The target is a DUF222 domain-containing protein from Mycobacteriaceae.

Target sequence: MSSNDALTTLLDRLDAADRSLAALPLSDMTPRELEEVLRRLDRSIALADELQQRLLGRLITIGNPMRMGGATWAEVLSRHLRISPAEAQRRVARAAHAA

Starting antibody Fv (HC is the VH, LC the VL, each numbered sequentially along its chain): VH: DVQLQESGPSLVKPSQTLSLTCSVTGDSISEGGWSWIRKFPGNRLEYMGYVSFYGNTYYNPSLKSRISITRDTSKNQYYLDLNSVTTEDTATYYCANLALDYWGQGTLVTVSA VL: DIVLTQSPATLSVTPGNSVSLSCRASQSVYFFLHWYQQKSHESPRLLIKAAKILESGIPSRFSGSGSGTDFTLSINSVETEDFGMYFCQQSFNLPLTFGGGTKLEIK

Modelled complex:
């Protein structure tokens, strides 16, 4: 029995929540409701950014970019996350500095 | 236990294409990444490029599109082609895995008229 | 390209003594710095990865330290088998680059 089932369940719930948020009927919502979603989303984005930084820090510390098809972590991130090489390098540098 | 061995000509004339083979044993090349590195007279090492297990490549810009790295998974070999060589391409050529922790013995290639 | 500058170019030592070899990067490579040994007529051999992690099978008299731009390879109580060339290599950015090497020779 692996903990992989628990992680998969968590990520599936995240995907479902993301789909529900994307489908919000904005035209039917009150100004108060729109503001609350905006505020909650802003907090969620901040938490996600912090999580991404910690995930990357762990990955570059214990992982091997070769197993993901690149000689550097910036290459791997740029390819897999479809971000520019410059942005990938900035993320790797930030994660490596905090390590 | 992974082993790599370079093979190819030891003498190449200027303007020709330098072609080398790396034979890999102890692992399938389709499940790893593979590099070429060269060492010039005077002990300067230059990373030339790689082919990954996905089949994507990287080439050092210093080689200006003269380089091609390919593989043949049925023979468990990968290859270096370096076009339009000059005497400045005289070096010992090494194959290595992508992590650079397994290296071949190296083969000296001299470019001379 | 990230330039790695190794010093000294040559280091003469009597077996039994300890030495330190320096590698300086032209910009921060954080901990993405690795050390290799190359003896005459042999291929490079990885000693230290990620600045300070000793590769399997490498004697514990080898150690690495540093981060950012300044890195040191230390050999405690040099043995006769340790003589040869030492190179640093960075994997922070492409192209991967190597230092010019330090020759460790018998005094």
């Amino acid at each position: 029995m692996s903990s992989n089932d628990a992680l998969t369940t968590l990520l599936d719930r995240l995907d479902a929540a993301d789909r529900s948020l994307a489908a919000l009927p904005l035209s039917d919502m009150t100004p108060r409701e729109l503001e609350e979603v905006l505020r909650r989303l802003d907090r969620s984005i901040a938490l996600a950014d912090e999580l991404q930084q910690r995930l990357l820090g762990r990955l570059i510390t214990i992982g091997n970019p070769m197993r993901m098809g690149g000689a550097t972590w910036a290459e791997v991130l740029s390819r897999h996350l479809r971000i520019s090489p410059a942005e990938a390098q900035r993320r790797v540098a930030r994660a490596a500095h905090a390590a | 236990d992974v082993q790599l061995q370079e093979s190819g000509p030891s003498l190449v004339k200027p303007s020709q294409t330098l072609s080398l083979t790396c034979s890999v044993t102890g692992d399938s090349i389709s499940e790893g990444g593979w590099s070429w590195i060269r060492k010039f007279p005077g002990n300067r090492l230059e990373y030339m490029g790689y082919v990954s297990f996905y089949g994507n490549t990287y080439y050092n810009p210093s080689l200006k599109s003269r380089i091609s790295i390919t593989r043949d998974t049925s023979k468990n070999q990968y290859y270096l082609d370096l076009n339009s060589v000059t005497t400045e391409d005289t070096a010992t050529y090494y194959c290595a895995n992508l992590a650079l922790d397994y290296w071949g013995q190296g083969t000296l290639v001299t470019v001379s008229a | 390209d990230i330039v790695l500058t190794q010093s000294p170019a040559t280091l003469s030592v009597t077996p039994g003594n300890s030495v330190s070899l320096s590698c300086r990067a032209s910009q921060s490579v954080y901990f993405f710095l690795h050390w290799y040994q190359q003896k005459s007529h042999e291929s490079p051999r990885l000693l230290i990865k990620a600045a300070k992690i000793l590769e399997s099978g490498i004697p514990s008299r080898f150690s690495g330290s540093g981060s950012g731009t300044d890195f040191t390879l230390s050999i405690n109580s040099v043995e006769t088998e340790d003589f040869g060339m030492y190179f640093c290599q960075q994997s922070f950015n492409l192209p991967l680059t190597f230092g010019g090497g330090t020759k460790l020779e018998i005094k």

No binding has been measured for anything described here; every structure and every effect on affinity is a computed prediction.

The first mutant carries one substitution in CDR-H2, HC S52N. Predicted affinity increases, and the mutant becomes the reference. In the starting design, S52 only packs against target G69. N52 keeps that contact and adds a hydrogen bond to the backbone of G69, while neighboring HC Y54 loses its own packing on the same glycine. The longer, polar asparagine side chain probably suits an exposed backbone better than serine does.

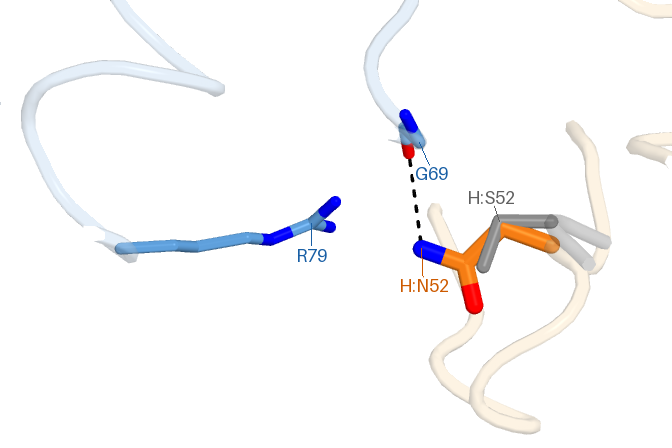
HC S52N beside target G69 and R79, with the old side chain in gray, the new one in orange and the target's residues in blue. Dashes in these pictures mark polar contacts in a single prediction; only those that persist from model to model count as bonds in the text.

The next mutant combines HC N56Y in CDR-H2, HC A99W in CDR-H3 and LC L96F in CDR-L3. Predicted affinity decreases sharply, so the reference stays. There, N56 makes only slight contact with target R79, A99 packs on M66 and L96 packs on A71. The mutant's binding pose is not predicted with confidence, so its new contacts cannot be read. All three side chains grow, and crowding is a plausible cause, but the three effects cannot be separated.

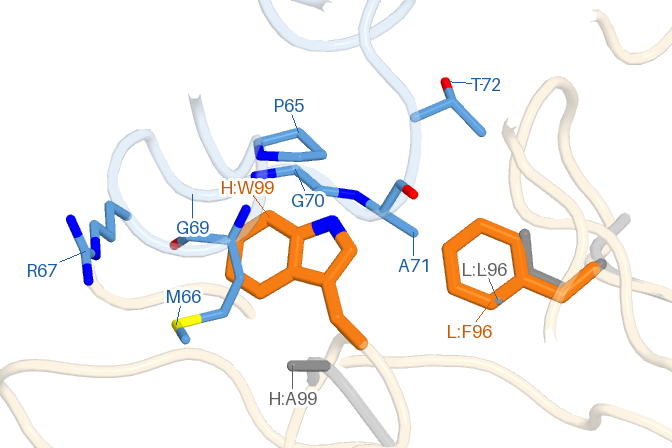
HC A99W and LC L96F laid onto the earlier design's pose, near target M66, G70 and A71.

HC Y50F in CDR-H2 now comes together with LC F92D and LC L94N, both in CDR-L3. Predicted affinity again falls by a large margin, and the reference is kept. In it, Y50 packs on target A71 and E75 and hydrogen-bonds to E75 and R79; LC F92 packs on Q89 and A93, with a backbone hydrogen bond to Q89; LC L94 packs on T72 and E75. No reliable pose emerges for the mutant. Phenylalanine cannot make the tyrosine hydroxyl's hydrogen bonds, and aspartate puts a charge where an aromatic ring sat; either could contribute.

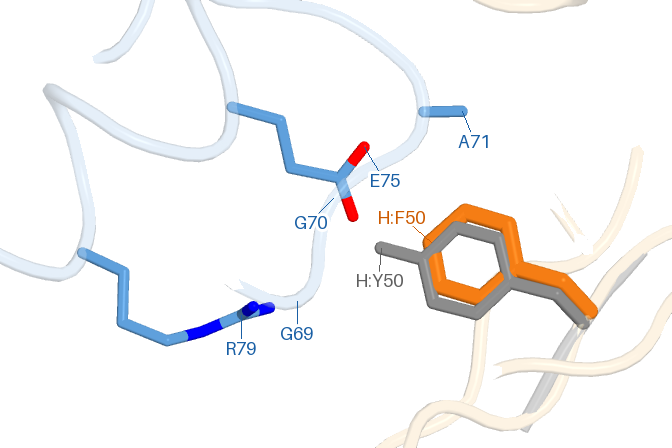
HC Y50F near target A71, E75 and R79.

Another triple mutant has HC Y54R in CDR-H2, LC Y30V in CDR-L1 and LC F92L in CDR-L3. Predicted affinity decreases, and the reference remains. HC Y54, which only grazes M68 and H80 on the target, gives way to an arginine with no steady contact. V30 still packs on target A93 and A96 but loses H97, and L92 keeps its packing on Q89 but loses A93 and the backbone hydrogen bond. LC N93 gains packing on Q89. The smaller, non-aromatic side chains on the light chain probably cover less of the target, though the arginine may also matter.

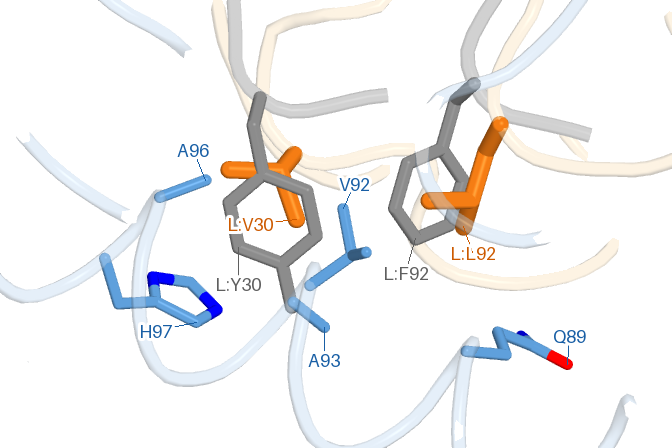
LC F92L and LC Y30V near target Q89, A93, A96 and H97.

HC Y50F is then tested alone. The predicted loss of affinity is large, and the reference does not change. This isolates the position: removing one hydroxyl is enough to do serious damage. In the reference, Y50 packs on target A71 and E75 and hydrogen-bonds to both E75 and R79. The mutant's pose is too uncertain to show what replaces them, but losing those polar contacts is the likeliest reason.

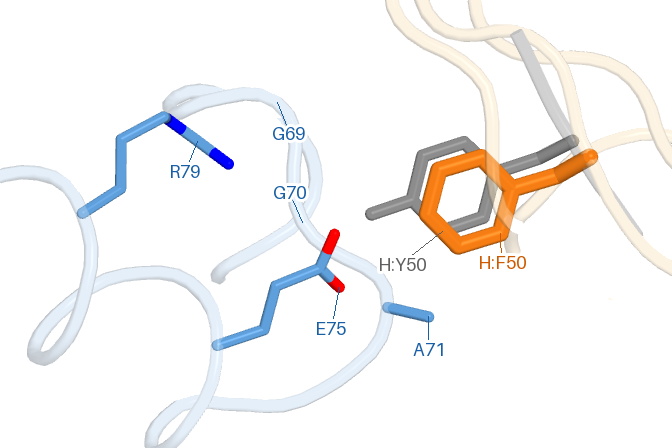
HC Y50F, as a single substitution, near target A71, E75 and R79.

A single substitution in CDR-L3 follows, LC L94H. Predicted affinity is essentially unchanged, so the reference is retained. L94 packs on target T72 and E75; H94 does the same and adds a hydrogen bond to E75. Histidine evidently fits here, but the contacts do not explain why the extra bond brings no predicted benefit.

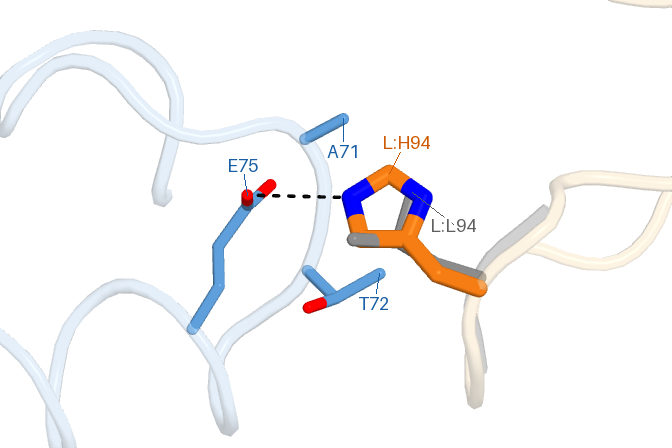
LC L94H near target T72 and E75.

HC Y50F returns alongside HC T57I, also in CDR-H2, and LC S91G in CDR-L3. Predicted affinity drops steeply, and the reference stands. T57 has no steady contact with the target, and LC S91 only brushes A71 and T72, whereas Y50 holds E75 and R79. The mutant again lacks a trustworthy pose. Since Y50F alone produces a large loss, it may account for much of this one; the other two substitutions cannot be judged.

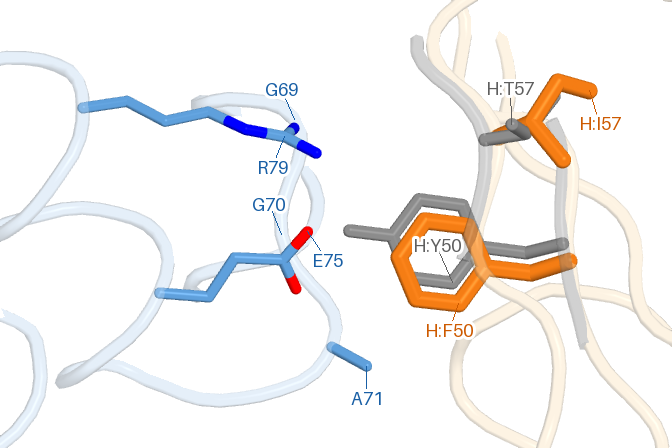
HC Y50F and HC T57I, with target A71, E75 and R79 drawn.

The following mutant joins HC T57Y in CDR-H2, HC L98K in CDR-H3 and LC F92I in CDR-L3. Its predicted affinity is far lower, and it is set aside. In the reference, L98 packs on target M66, G70 and A71, and LC F92 covers Q89 and A93 while its backbone bonds to Q89. The new pose is not dependable. A charged lysine is a poor match for the greasy surface under L98, which may be part of the reason, but the substitutions are not separated.

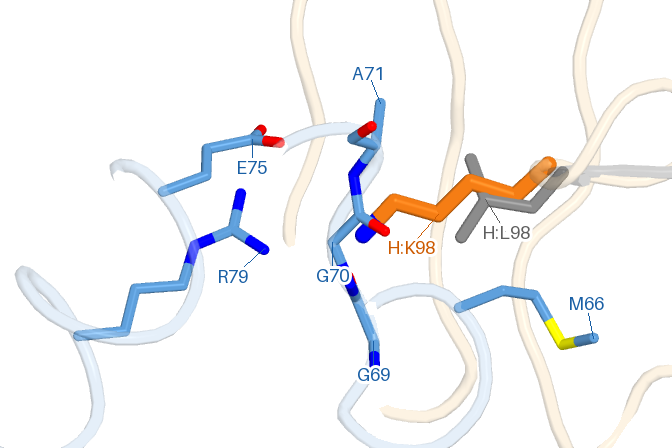
HC L98K laid onto the earlier design's pose, near target M66, G70 and A71.

Two CDR-H2 substitutions, HC F53Q and HC N56D, are paired with LC N93S in CDR-L3. Predicted affinity increases, and this mutant becomes the new reference. F53 packs on target R67, M68 and G69; Q53 gives up that packing for a hydrogen bond to the backbone of R67. D56, like N56, touches R79 only lightly. S93 loses the hydrogen bond that N93 makes to Q89, while LC F92 gains packing on target V92. Polar Q53 and an acidic residue near basic R79 plausibly help, but the gain belongs to the set.

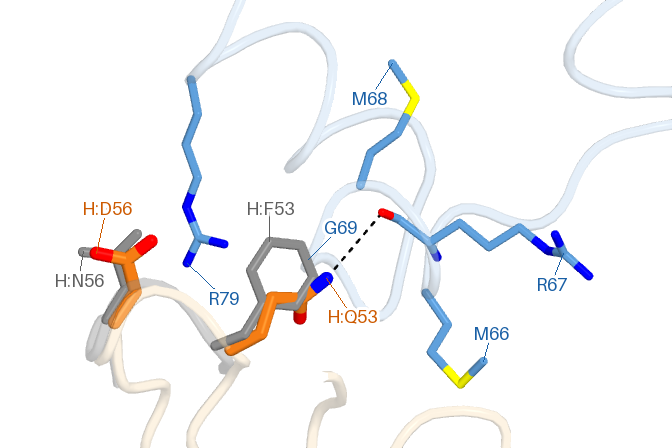
HC F53Q and HC N56D near target R67, M68, G69 and R79.

HC N97I in CDR-H3 is next combined with LC L94I and LC L96F in CDR-L3. The predicted loss is large, and the reference holds. I97 packs on target M66, which N97 merely grazes. I94 keeps E75 but loses T72, and F96 still packs on A71. HC D56 even forms a salt bridge with R79, while LC F92 loses its packing on target V92. These modest changes do not explain so large a fall.

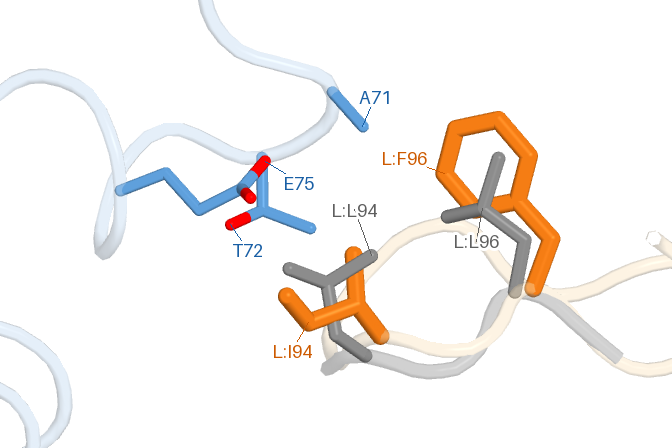
LC L94I and LC L96F near target A71, T72 and E75.

LC L94H is tried again, now on the updated reference. Once more predicted affinity barely moves, and the reference is unchanged. The contacts repeat as well: H94 retains the packing of L94 on target T72 and E75 and adds a hydrogen bond to E75. Histidine is therefore tolerated on both backgrounds, without a clear gain by itself on either.

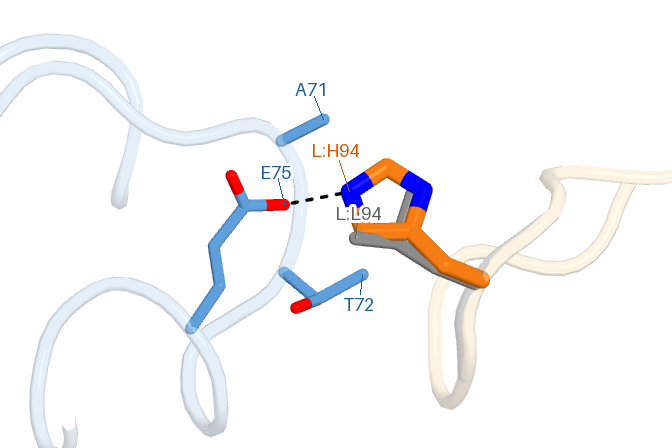
LC L94H on the updated reference, near target T72 and E75.

In CDR-H3, HC L98Y and HC A99L are made together with LC Y30W in CDR-L1. Predicted affinity decreases greatly, and the mutant is not carried forward. L98 packs on target M66, G69, G70 and A71; Y98 keeps M66 and turns to R67, with packing and a hydrogen bond, but loses the other three. L99 packs on N64 instead of M66, while W30 retains the contacts of Y30 with A93, A96 and H97. The larger side chains in CDR-H3 probably disturb how the loop sits, though W30 is not cleared of blame.

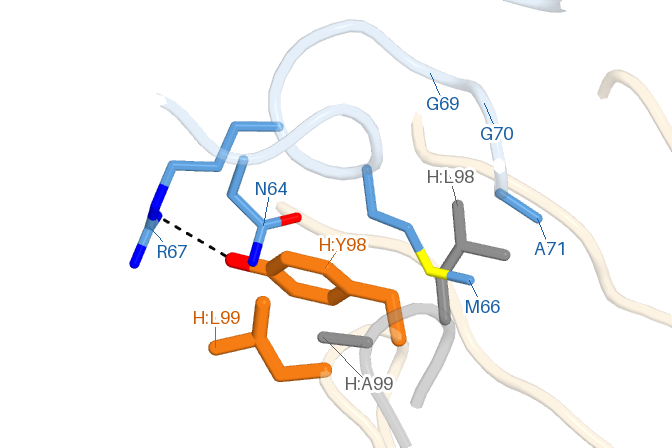
HC L98Y and HC A99L near target N64, M66, R67 and A71.

Another set contains HC Y54W in CDR-H2 with LC S91E and LC L96I in CDR-L3. Predicted affinity decreases, leaving the reference in place. W54 packs on target M68 and G69, where Y54 has only light contact. E91 lightly touches P65, M66, A71 and T72, a wider area than S91 reaches. I96, however, only grazes A71, on which L96 packs. That weaker nonpolar contact may outweigh the tryptophan's added packing, but the mutant does not prove it.

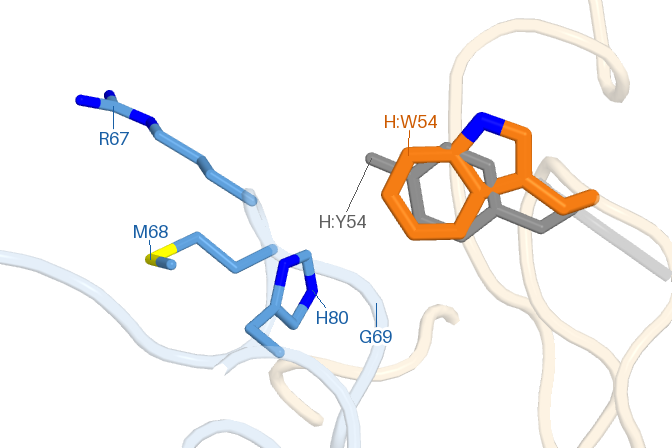
HC Y54W near target R67, M68, G69 and H80.

LC Y30F, in CDR-L1, is a single substitution. Predicted affinity stays about the same, and the reference is kept. Both Y30 and F30 pack on target A93, A96 and H97. The hydroxyl seems to contribute little here, and the aromatic ring probably does the work, in contrast to HC Y50.

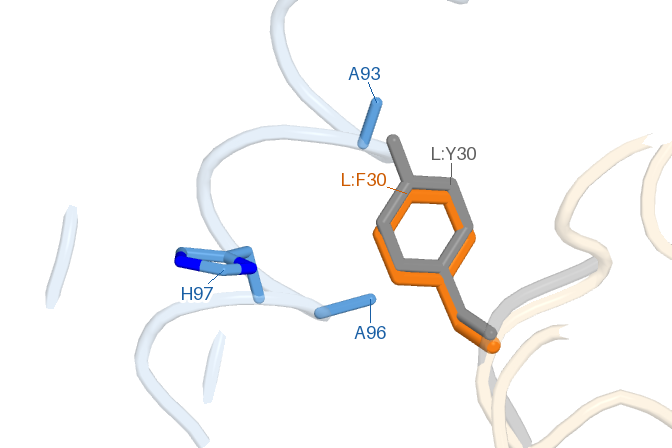
LC Y30F near target A93, A96 and H97.

HC L98M in CDR-H3 now joins LC S91R and LC L94N in CDR-L3. Predicted affinity is nearly level with the reference, which remains. M98 packs on target M66, G70 and A71 but loses G69. R91 packs on M66 and A71 and hydrogen-bonds to the backbone of A71; N94 swaps packing on T72 and E75 for a hydrogen bond to E75. Elsewhere, HC Q53 gains a bond to the backbone of M66 and HC Y54 packs on G69, while HC A99 loses M66. Gains and losses may roughly cancel; methionine at least preserves a nonpolar side chain at position 98.

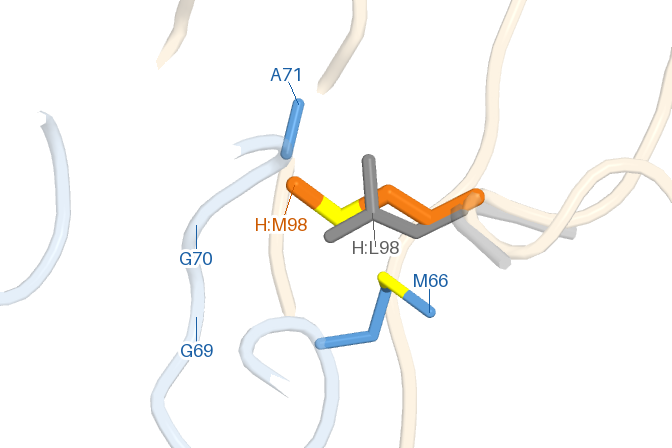
HC L98M near target M66, G69, G70 and A71.

HC Y54R and HC L98Q are combined with LC S91Q. Predicted affinity decreases, and the reference stays. R54 lies close to target R79, a pairing of like charges. Q98 still packs on M66 and A71 but loses both glycines, while Q91 gains a hydrogen bond to the backbone of A71. LC F92 loses target V92, and LC L96 loses A71. Repulsion at R79 and a polar side chain in place of L98 are both plausible causes.

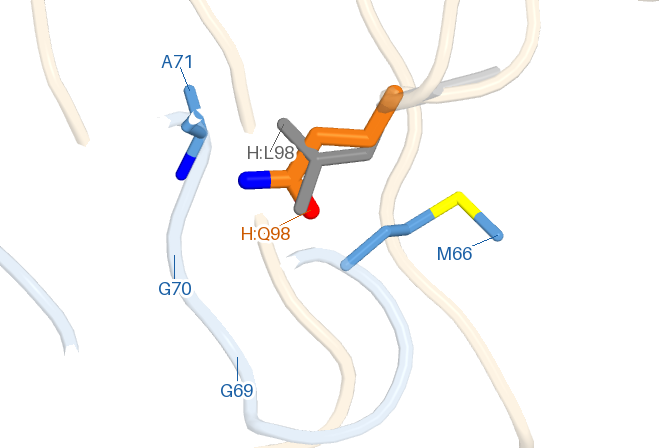
HC L98Q near target M66, G69, G70 and A71.

A single CDR-L3 substitution, LC F92T, comes next. Predicted affinity decreases, so the reference is unchanged. T92 keeps the backbone hydrogen bond to target Q89 but loses the packing of F92 on Q89, V92 and A93; nearby LC F32 also loses A96. With the backbone bond intact, the loss most likely reflects the missing aromatic bulk.

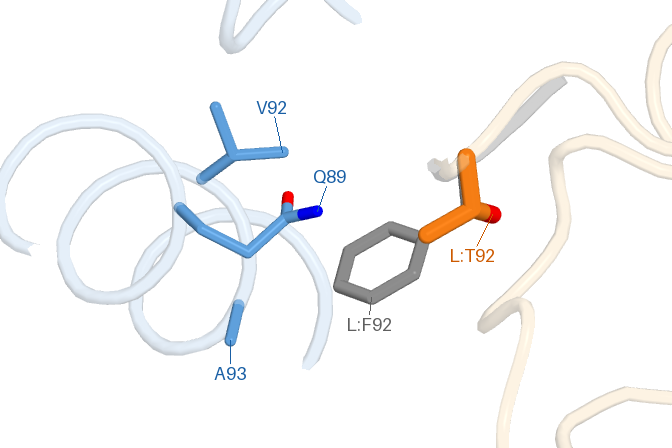
LC F92T near target Q89, V92 and A93.

HC A99G in CDR-H3, LC F31W in CDR-L1 and LC L94H in CDR-L3 are made together. Predicted affinity increases, and the mutant becomes the reference. G99 only grazes target M66, on which A99 packs. W31 keeps the packing of F31 on I60 and A96 and extends to A99 of the target. H94 again adds its hydrogen bond to E75, while LC F32 loses V92 and A96. The broader tryptophan may help, but the gain cannot be assigned to any one substitution, and L94H alone is neutral.

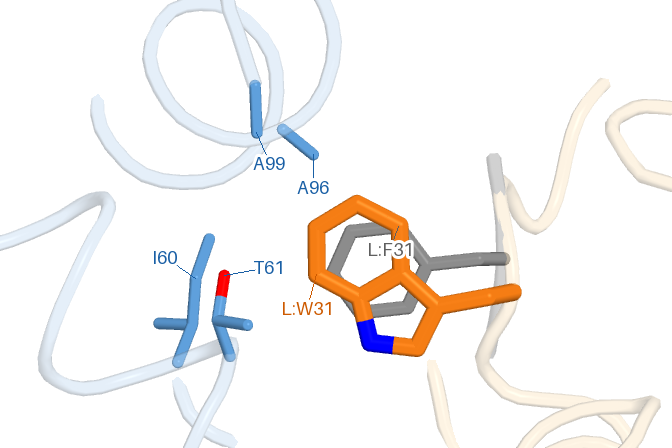
LC F31W near target I60, T61, A96 and A99.

This last mutant is the best design overall, with a predicted affinity far above that of the starting Fv, although its modelled interface earns only moderate confidence.

Final sequence: VH: DVQLQESGPSLVKPSQTLSLTCSVTGDSISEGGWSWIRKFPGNRLEYMGYVNQYGDTYYNPSLKSRISITRDTSKNQYYLDLNSVTTEDTATYYCANLGLDYWGQGTLVTVSA VL: DIVLTQSPATLSVTPGNSVSLSCRASQSVYWFLHWYQQKSHESPRLLIKAAKILESGIPSRFSGSGSGTDFTLSINSVETEDFGMYFCQQSFSHPLTFGGGTKLEIK

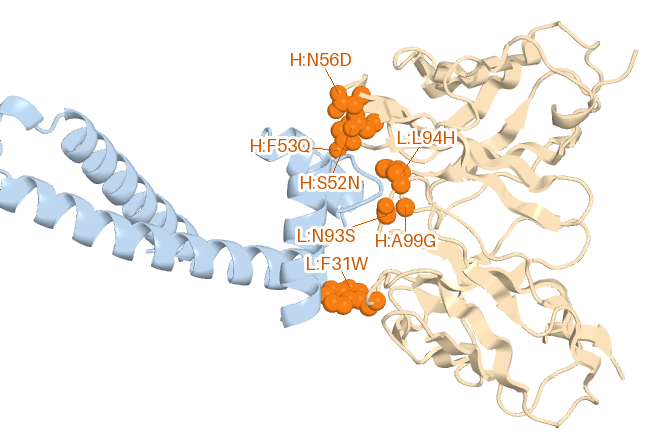
The whole final complex, with the target in pale blue, the binder in pale orange and the side chains that differ from the start as orange spheres.

What this target wants, as far as the predictions show, is a polar heavy-chain contact beside a largely nonpolar light-chain one. The clearest requirement is tyrosine at HC 50: it packs on target A71 and E75 and hydrogen-bonds to E75 and R79, and phenylalanine alone is severely penalized. Elsewhere in CDR-H2, the predictions favor side chains that can hydrogen-bond to the target's backbone, with N52 reaching G69 and Q53 reaching R67. Only N52 is supported by a single substitution. D56 suits basic R79 by charge, but its benefit is not isolated. Arginine at HC 54 appears only in losing combinations and is best avoided near R79.

At HC 98, a nonpolar, flexible side chain is favored over M66 and the G69 to A71 stretch: leucine serves, methionine is tolerated in combination, and the mutants with lysine, tyrosine or glutamine all lose. Next to it, HC 99 appears to want something small. Glycine occurs in an improved mutant, and tryptophan and leucine in poor ones, always with other changes.

On the light chain, the predictions favor aromatic rings against the helix carrying Q89, V92, A93, A96 and H97. F92 should stay, since threonine alone weakens the design and no mutant with another replacement there improves it. Position 30 accepts tyrosine or phenylalanine equally, and W31 is promising but untested alone. LC 94 is forgiving, with leucine and histidine about equal beside T72 and E75. L96, packed on A71, is best left alone: phenylalanine and isoleucine appear only in losing mutants, though never by themselves.